User: The target is Endonuclease V: MNIFHFDTNPAKSAQYHCDKHVVKMCVEYCQILSTVSRLNGCDQEILYKATHKNHPCVVWAMQSRQNYEFLLDLVIELFGEYTYRYGKVHASSRVIPALIDNISKIPLGANKLTPFVAVMPGRILHTNVINEYRSLYKNEKAHMAKWTGRGIPFFMK
The starting minibinder is: DDDDDDEEEEEEEEEDELEEIEDYFRRSLKIYTKVLFAQFKGAVERIKKNGGNEKKRKKEFLKYLLEILDFKIYLLSKLKRKLQELKKELQ

In silico complex, binder last:
């Protein structure tokens, strides 16, 4: 489970997701948001089941309402990428109304966008997160990564 | 509005509730518009890149638009239902 922060701009970050991650992360980002919702007492049936409650990505999303809203923005942009690359409306987008309804139920917490988290094998980082995920793609995912209808991201070379 | 700290607690509380409803509705419309527009842009770009004859491309494009329209209807119905719930809570 990861939140692939490739850019501070959610639209650019979404465009940098490779084809396989566009599919996978539409589901996973909604699962994280649903878990945060359920941990804050939300119970709409359309929400994904709460899972990975102690995972660093869920912990990060729990830190503030602004973190929840940021991830919501990112997944919204990713739904657009899904339609662009795959020609369909992603089924997880039906969770969006519940996630919006739940914003007021998410505590303000730190009341700011907190530093992103990078989750690597054996490492959890709260600094340089964008470059860590860009490097992960460049060094570990180049063999499988494709961007249908997009140019290869600049950080891939 | 200038009766800041001295205002009745009930009036201040009621104003906060109205502001919360306004913020909810404004935020919902903004997000829904953003989602739908992103999906529409994606559909347009995909049709431009996909080959085939004009009839096949028109049919495929209309399919995407109908799916996006169905999703718009779904989003608006959920927004309406939520506002109805909020109205009912005031009774």
């Amino acid at each position: 489970m990861n939140i692939f922060h490739f850019d501070t701009n959610p639209a650019k970050s979404a465009q940098y997701h490779c084809d396989k991650h566009v599919v996978k992360m539409c589901v996973e980002y909604c699962q994280i948001l649903s878990t945060v919702s359920r941990l804050n007492g939300c119970d709409q049936e359309i929400l994904y089941k709460a899972t990975h409650k102690n995972h660093p990505c869920v912990v990060w999303a729990m830190q503030s309402r602004q973190n929840y809203e940021f991830l919501l923005d990112l997944v919204i942009e990713l739904f657009g990428e899904y339609t662009y690359r795959y020609g369909k409306v992603h089924a997880s987008s039906r969770v969006i109304p519940a996630l919006i309804d739940n914003i007021s139920k998410i505590p303000l917490g730190a009341n700011k966008l907190t530093p992103f988290v990078a989750v690597m094998p054996g490492r959890i980082l709260h600094t340089n997160v964008i470059n860590e995920y860009r490097s992960l793609y460049k060094n570990e995912k180049a063999h499988m990564a494709k961007w249908t209808g997009r140019g290869i991201p600049f950080f891939m070379k | 509005d200038d009766d800041d700290d001295d205002e009745e607690e009930e009036e201040e509380e009621e104003e906060d509730e109205l502001e919360e409803i306004e913020d909810y509705f404004r935020r919902s419309l903004k997000i829904y518009t953003k989602v739908l527009f992103a999906q529409f842009k994606g559909a347009v770009e995909r049709i431009k890149k996909n080959g085939g004859n004009e009839k096949k491309r028109k049919k495929e494009f209309l399919k995407y638009l109908l799916e996006i329209l169905d999703f718009k209807i779904y989003l608006l119905s959920k927004l309406k239902r939520k506002l109805q719930e909020l109205k009912k809570e005031l009774q």
Where do they meet?

Model: Two binder helices cover a mostly helical target surface, with hydrophobic I76, I96, P97 and I100, acidic D73, E77 and D101, and a loop at G87 to V89. All structures and outcomes here are computed predictions, untested by experiment.

User: Does changing K to R at position 34, K to D at 49 and E to R at 67 in the binder hurt binding?

Model: Yes, predicted binding suffers badly. Binder K34 originally forms salt bridges with target D73 and E77. Arginine keeps that charge, but the variant cannot be placed reliably, leaving the cause open.

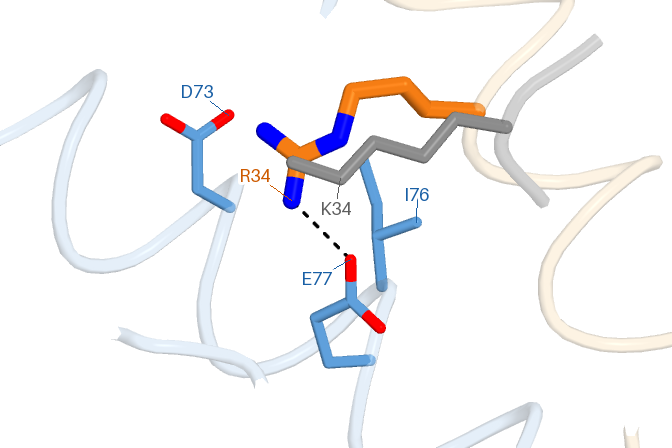
K to R at 34 beside target D73 and E77, with the old side chain gray, the new orange and target residues blue. Each close-up shows one of several predicted models, with close polar atoms joined by dashes; only those that persist from model to model count as bonds in the text.

User: What happens to affinity with Y to F at position 32, E to Q at 45 and F to L at 71?

Model: Predicted affinity falls sharply. The original residues touch target I100, Y84 and S93, respectively. Leucine may cover less surface than phenylalanine, though the new contacts are uncertain.

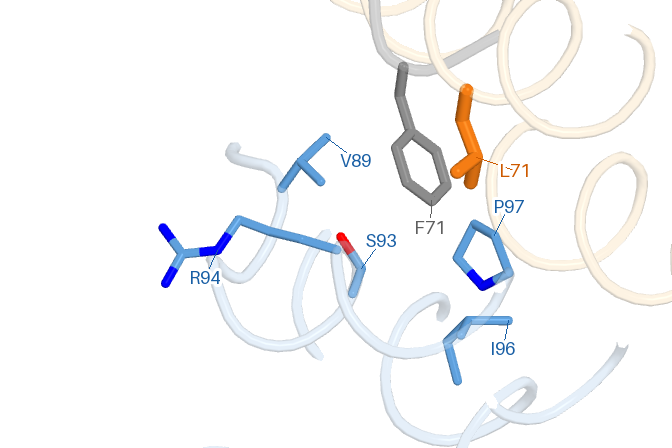
F to L at 71, near target V89 and S93.

User: I'm considering Q to K at position 39, E to A at 67 and F to L at 71. Better or worse?

Model: Much worse; modelled binding drops. Binder Q39 originally meets target V89, while E67 grazes that loop. With no dependable new structure, the recurring edit at 71 is only a suspect.

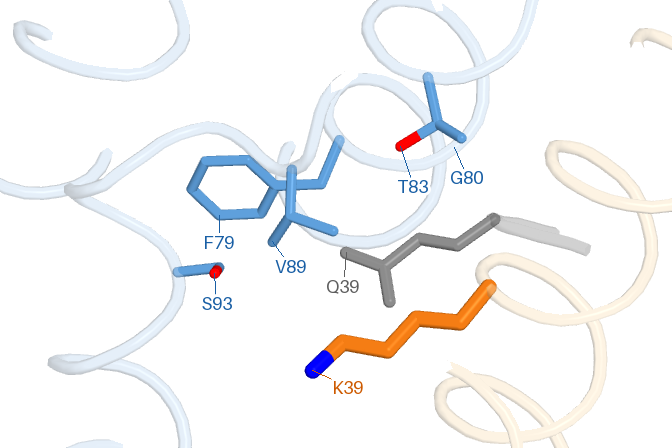
Q to K at 39, near target F79, T83 and V89.

User: Is binding tighter or looser with R to K at position 27, S to G at 28 and K to V at 82?

Model: Far looser, in the prediction. Binder R27 and K82 start against target I103 and D101. Glycine might weaken the helix, but the variant's placement is unresolved.

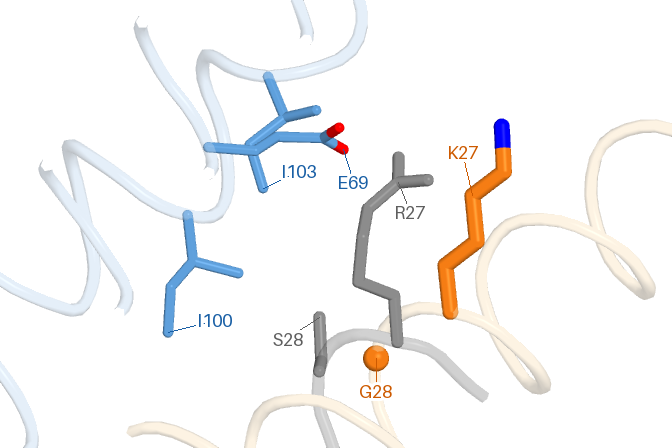
R to K at 27 and S to G at 28, near target I100 and I103.

User: Do K to A at position 49, Y to D at 74 and L to I at 75 hurt?

Model: Yes, computed binding weakens greatly. Binder Y74 hydrogen-bonds to target R94's backbone and, with binder L75, covers target P97. Aspartate probably cannot replace that ring, although the new arrangement is unclear.

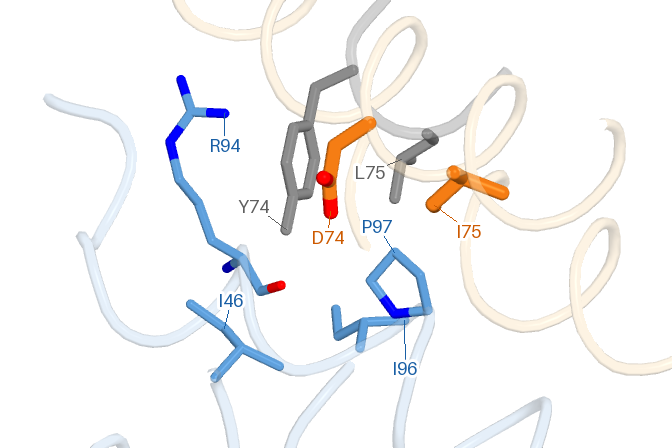
Y to D at 74 and L to I at 75, overlaid on the earlier pose near target R94 and P97.

User: How does affinity respond to R to F at position 27, Y to Q at 64 and F to E at 71?

Model: It is predicted to plunge. The original residues contact target I103, G87 and S93, respectively. No trustworthy complex emerges, but a charge at 71 may suit its partly hydrophobic surroundings poorly.

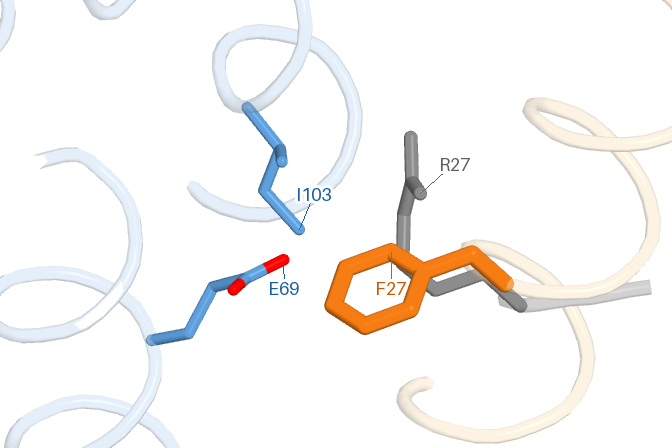
R to F at 27, near target E69 and I103.

User: Would a variant with E to P at position 20, K to A at 49 and F to E at 71 bind better or worse?

Model: Much worse, by prediction. Binder E20 has no lasting contact, while K49 touches target G149. Proline could disrupt the helix, and the ring at 71 disappears again; the uncertain pose cannot separate these explanations.

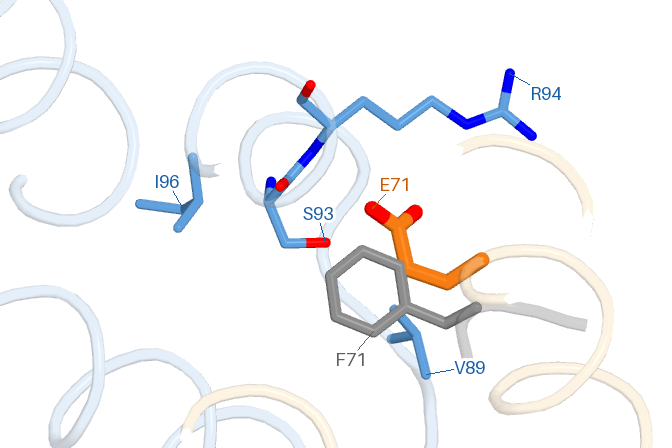
F to E at 71, near target V89, S93 and I96.

User: Tighter or looser with E to Q at position 19, Y to H at 24 and A to N at 38?

Model: Looser binding is expected. Binder Y24 hydrogen-bonds to target D101, and binder A38 skims target G80. Histidine might alter that bond, or asparagine crowd the interface, but their placement is doubtful.

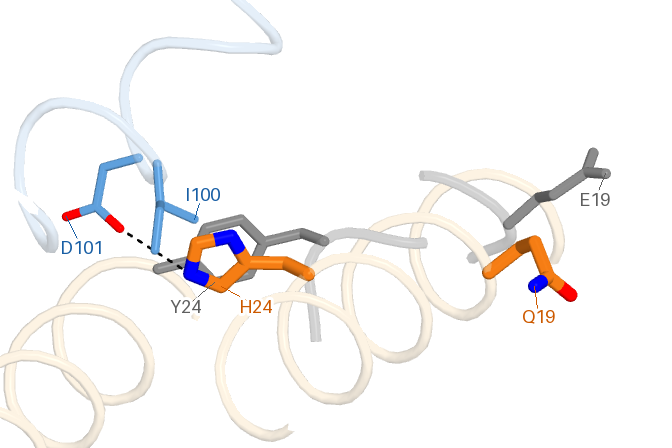
Y to H at 24 and E to Q at 19, with target I100 and D101.

User: Do Y to H at position 24, R to E at 27 and G to V at 42 harm binding?

Model: Yes, the predicted loss is large. Binder G42 lies close to target G80, T83 and Y84, where valine may lack room. Without a reliable complex, the other edits remain equally plausible causes.

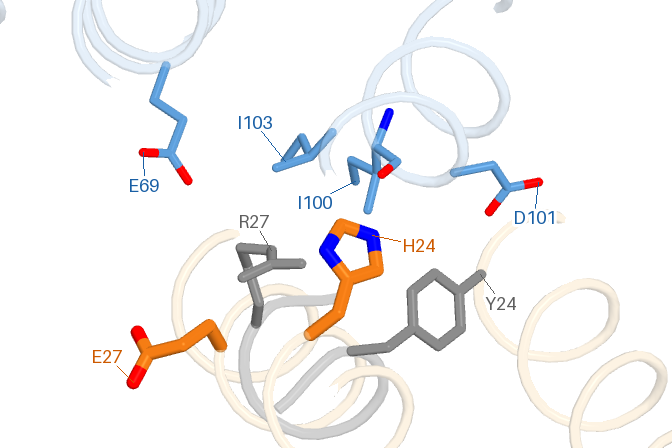
Y to H at 24 and R to E at 27, overlaid on the earlier pose near target D101 and I103.

User: What happens with Y to I at position 24, R to K at 27 and K to R at 82?

Model: Computed affinity falls steeply. Isoleucine's side chain cannot reproduce tyrosine's hydrogen bond to target D101, which may contribute, though the new contacts are undetermined.

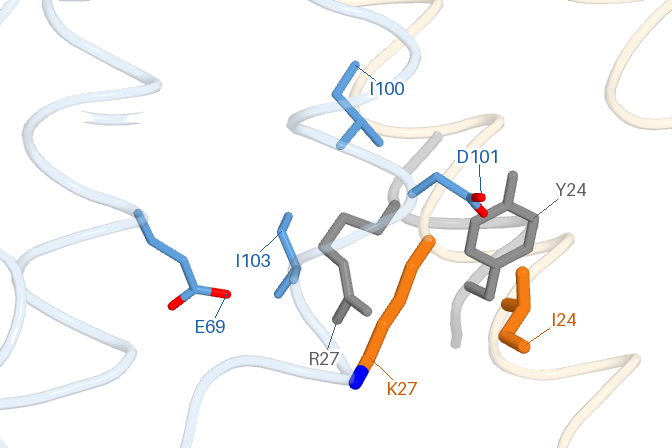
R to K at 27 and Y to I at 24, near target D101 and I103.

User: Suppose I order I to M at position 31, Y to Q at 32 and E to Y at 45. Better or worse?

Model: Far worse for predicted binding, so the start remains the best design so far. Binder I31 and Y32 both cover target I100. Polar glutamine may weaken that packing, but no dependable pose confirms it.

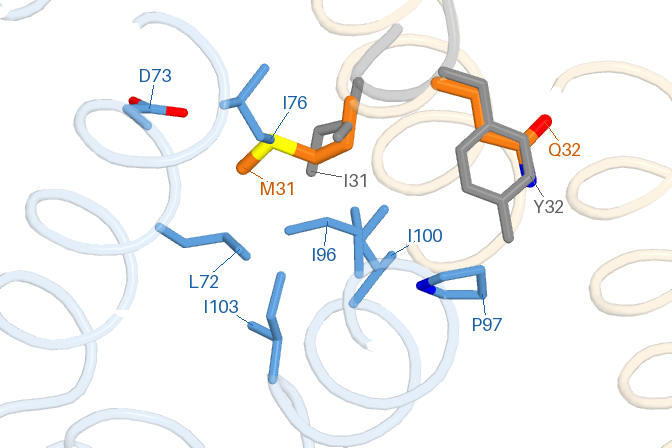
I to M at 31 and Y to Q at 32, near target I76 and I100.

User: Is binding tighter or looser with V to L at position 35, Q to V at 39 and A to S at 43?

Model: Much tighter, as modelled, and all three edits carry forward. Binder L35 retains target I76 and I96 and adds F79. Position 39 shifts from target V89 to T83, which position 43 still only brushes. Binder E67 now rests against target K88 and V89. Fuller hydrophobic packing probably helps, though this step isolates no single edit.

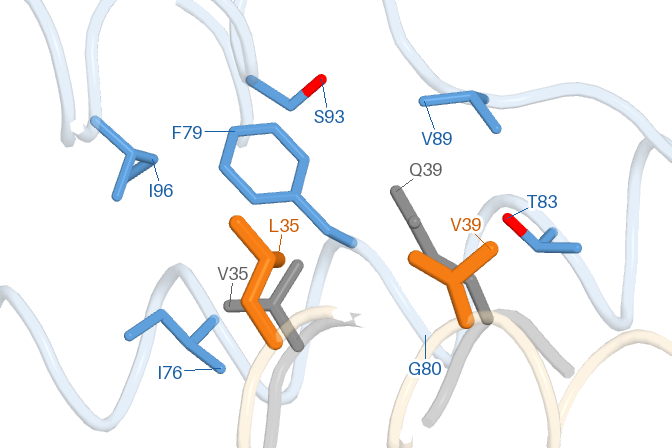
Q to V at 39 and V to L at 35, near target I76, F79, T83 and I96.

User: Do E to K at position 20, I to V at 47 and Y to I at 64 hurt that design?

Model: No, they improve predicted binding and are kept. Positions 20 and 47 make no lasting target contact before or after, and I64 meets target G87 as tyrosine does. Binder V39 gains target F79, suggesting a closer fit, but the edited residues' contacts don't explain the gain.

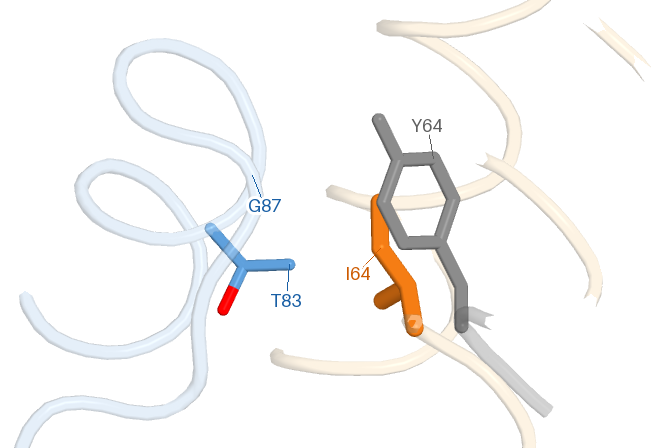
Y to I at 64, near target T83 and G87.

User: What happens to affinity on adding Y to H at position 24, E to Q at 67 and F to V at 71?

Model: Predicted affinity falls far below the best design so far. Positions 24 and 67 keep their hydrogen bonds, to target D101 and the V89 backbone. However, V71 scarcely reaches target V89 and S93, which F71 lies against. That lost packing is the likeliest cause, consistent with the leucine and glutamate variants.

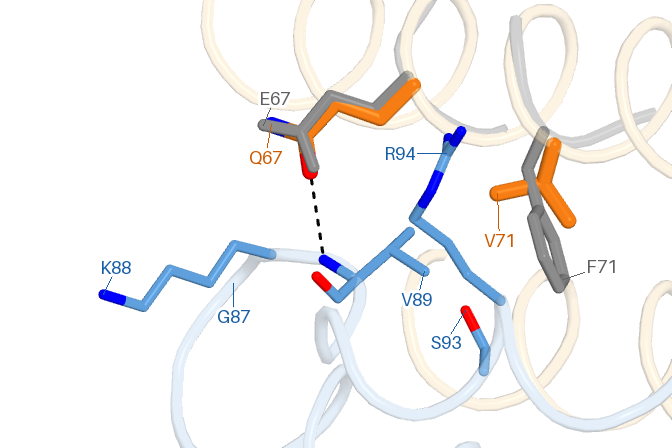
F to V at 71 and E to Q at 67, near target V89 and S93.

User: I'm weighing E to G at position 9, E to L at 15 and V to M at 39. Better or worse?

Model: Neither; expected binding is about the same, and the edits are not kept. Positions 9 and 15 stay off the interface. M39 retains target F79 and trades T83 for V89, while binder K34 gains a salt bridge to target E77, apparently without net benefit.

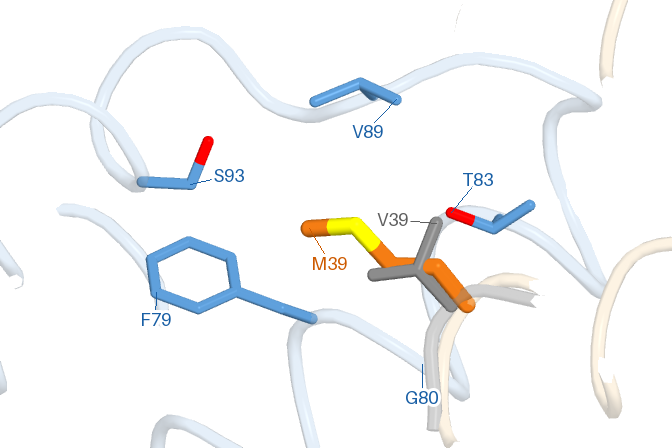
V to M at 39, near target F79, T83 and V89.

User: Tighter or looser with R to Y at position 46, K to E at 49 and E to L at 67?

Model: Predicted binding is looser than for the best design so far. Y46 still lies along target Y84 to G87 but loses arginine's hydrogen bonds to the Y84 and R85 backbone. L67 loses the bond to target V89, and binder V39 leaves target F79. Position 49 keeps target Y84 and G149. The missing hydrogen bonds plausibly explain the drop.

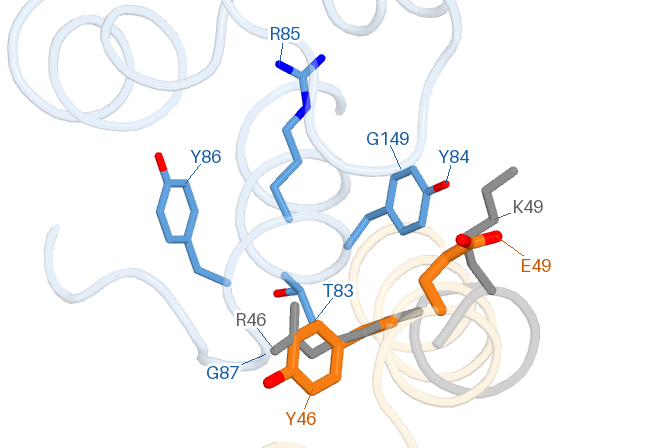
R to Y at 46 and K to E at 49, near target Y84, R85 and G149.

User: Which design is best overall, and what does this target want?

Model: The best combines V to L at position 35, Q to V at 39, A to S at 43, E to K at 20, I to V at 47 and Y to I at 64. It is predicted to bind far better than the start: DDDDDDEEEEEEEEEDELEKIEDYFRRSLKIYTKLLFAVFKGSVERVKKNGGNEKKRKKEFLKILLEILDFKIYLLSKLKRKLQELKKELQ

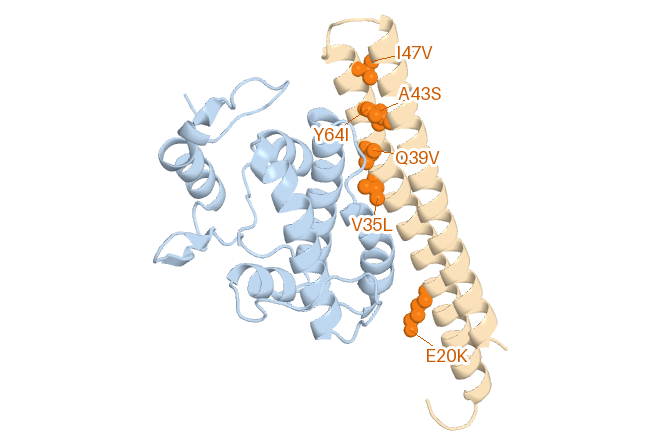
The final complex, with the target pale blue, the binder pale orange and changed side chains as orange spheres.

The predictions favor hydrophobic binder residues at 31, 35 and 39 against target I76, F79, I96 and I100, with leucine at 35 and valine or methionine at 39. They favor aromatic rings at 32, 71 and 74, along target V89 to I100. Around these, binder Y24 hydrogen-bonds to target D101, binder K34 and E45 pair with target D73 and R150, and binder R46, E67 and Y74 bond to the target's backbone.

Because the edits come in groups, individual preferences remain inferences. The predictions argue against shrinking or charging binder F71, replacing Y24 or R27, putting polar side chains in place of the rings at 32 and 74, and giving up the hydrogen bonds from 46 and 67.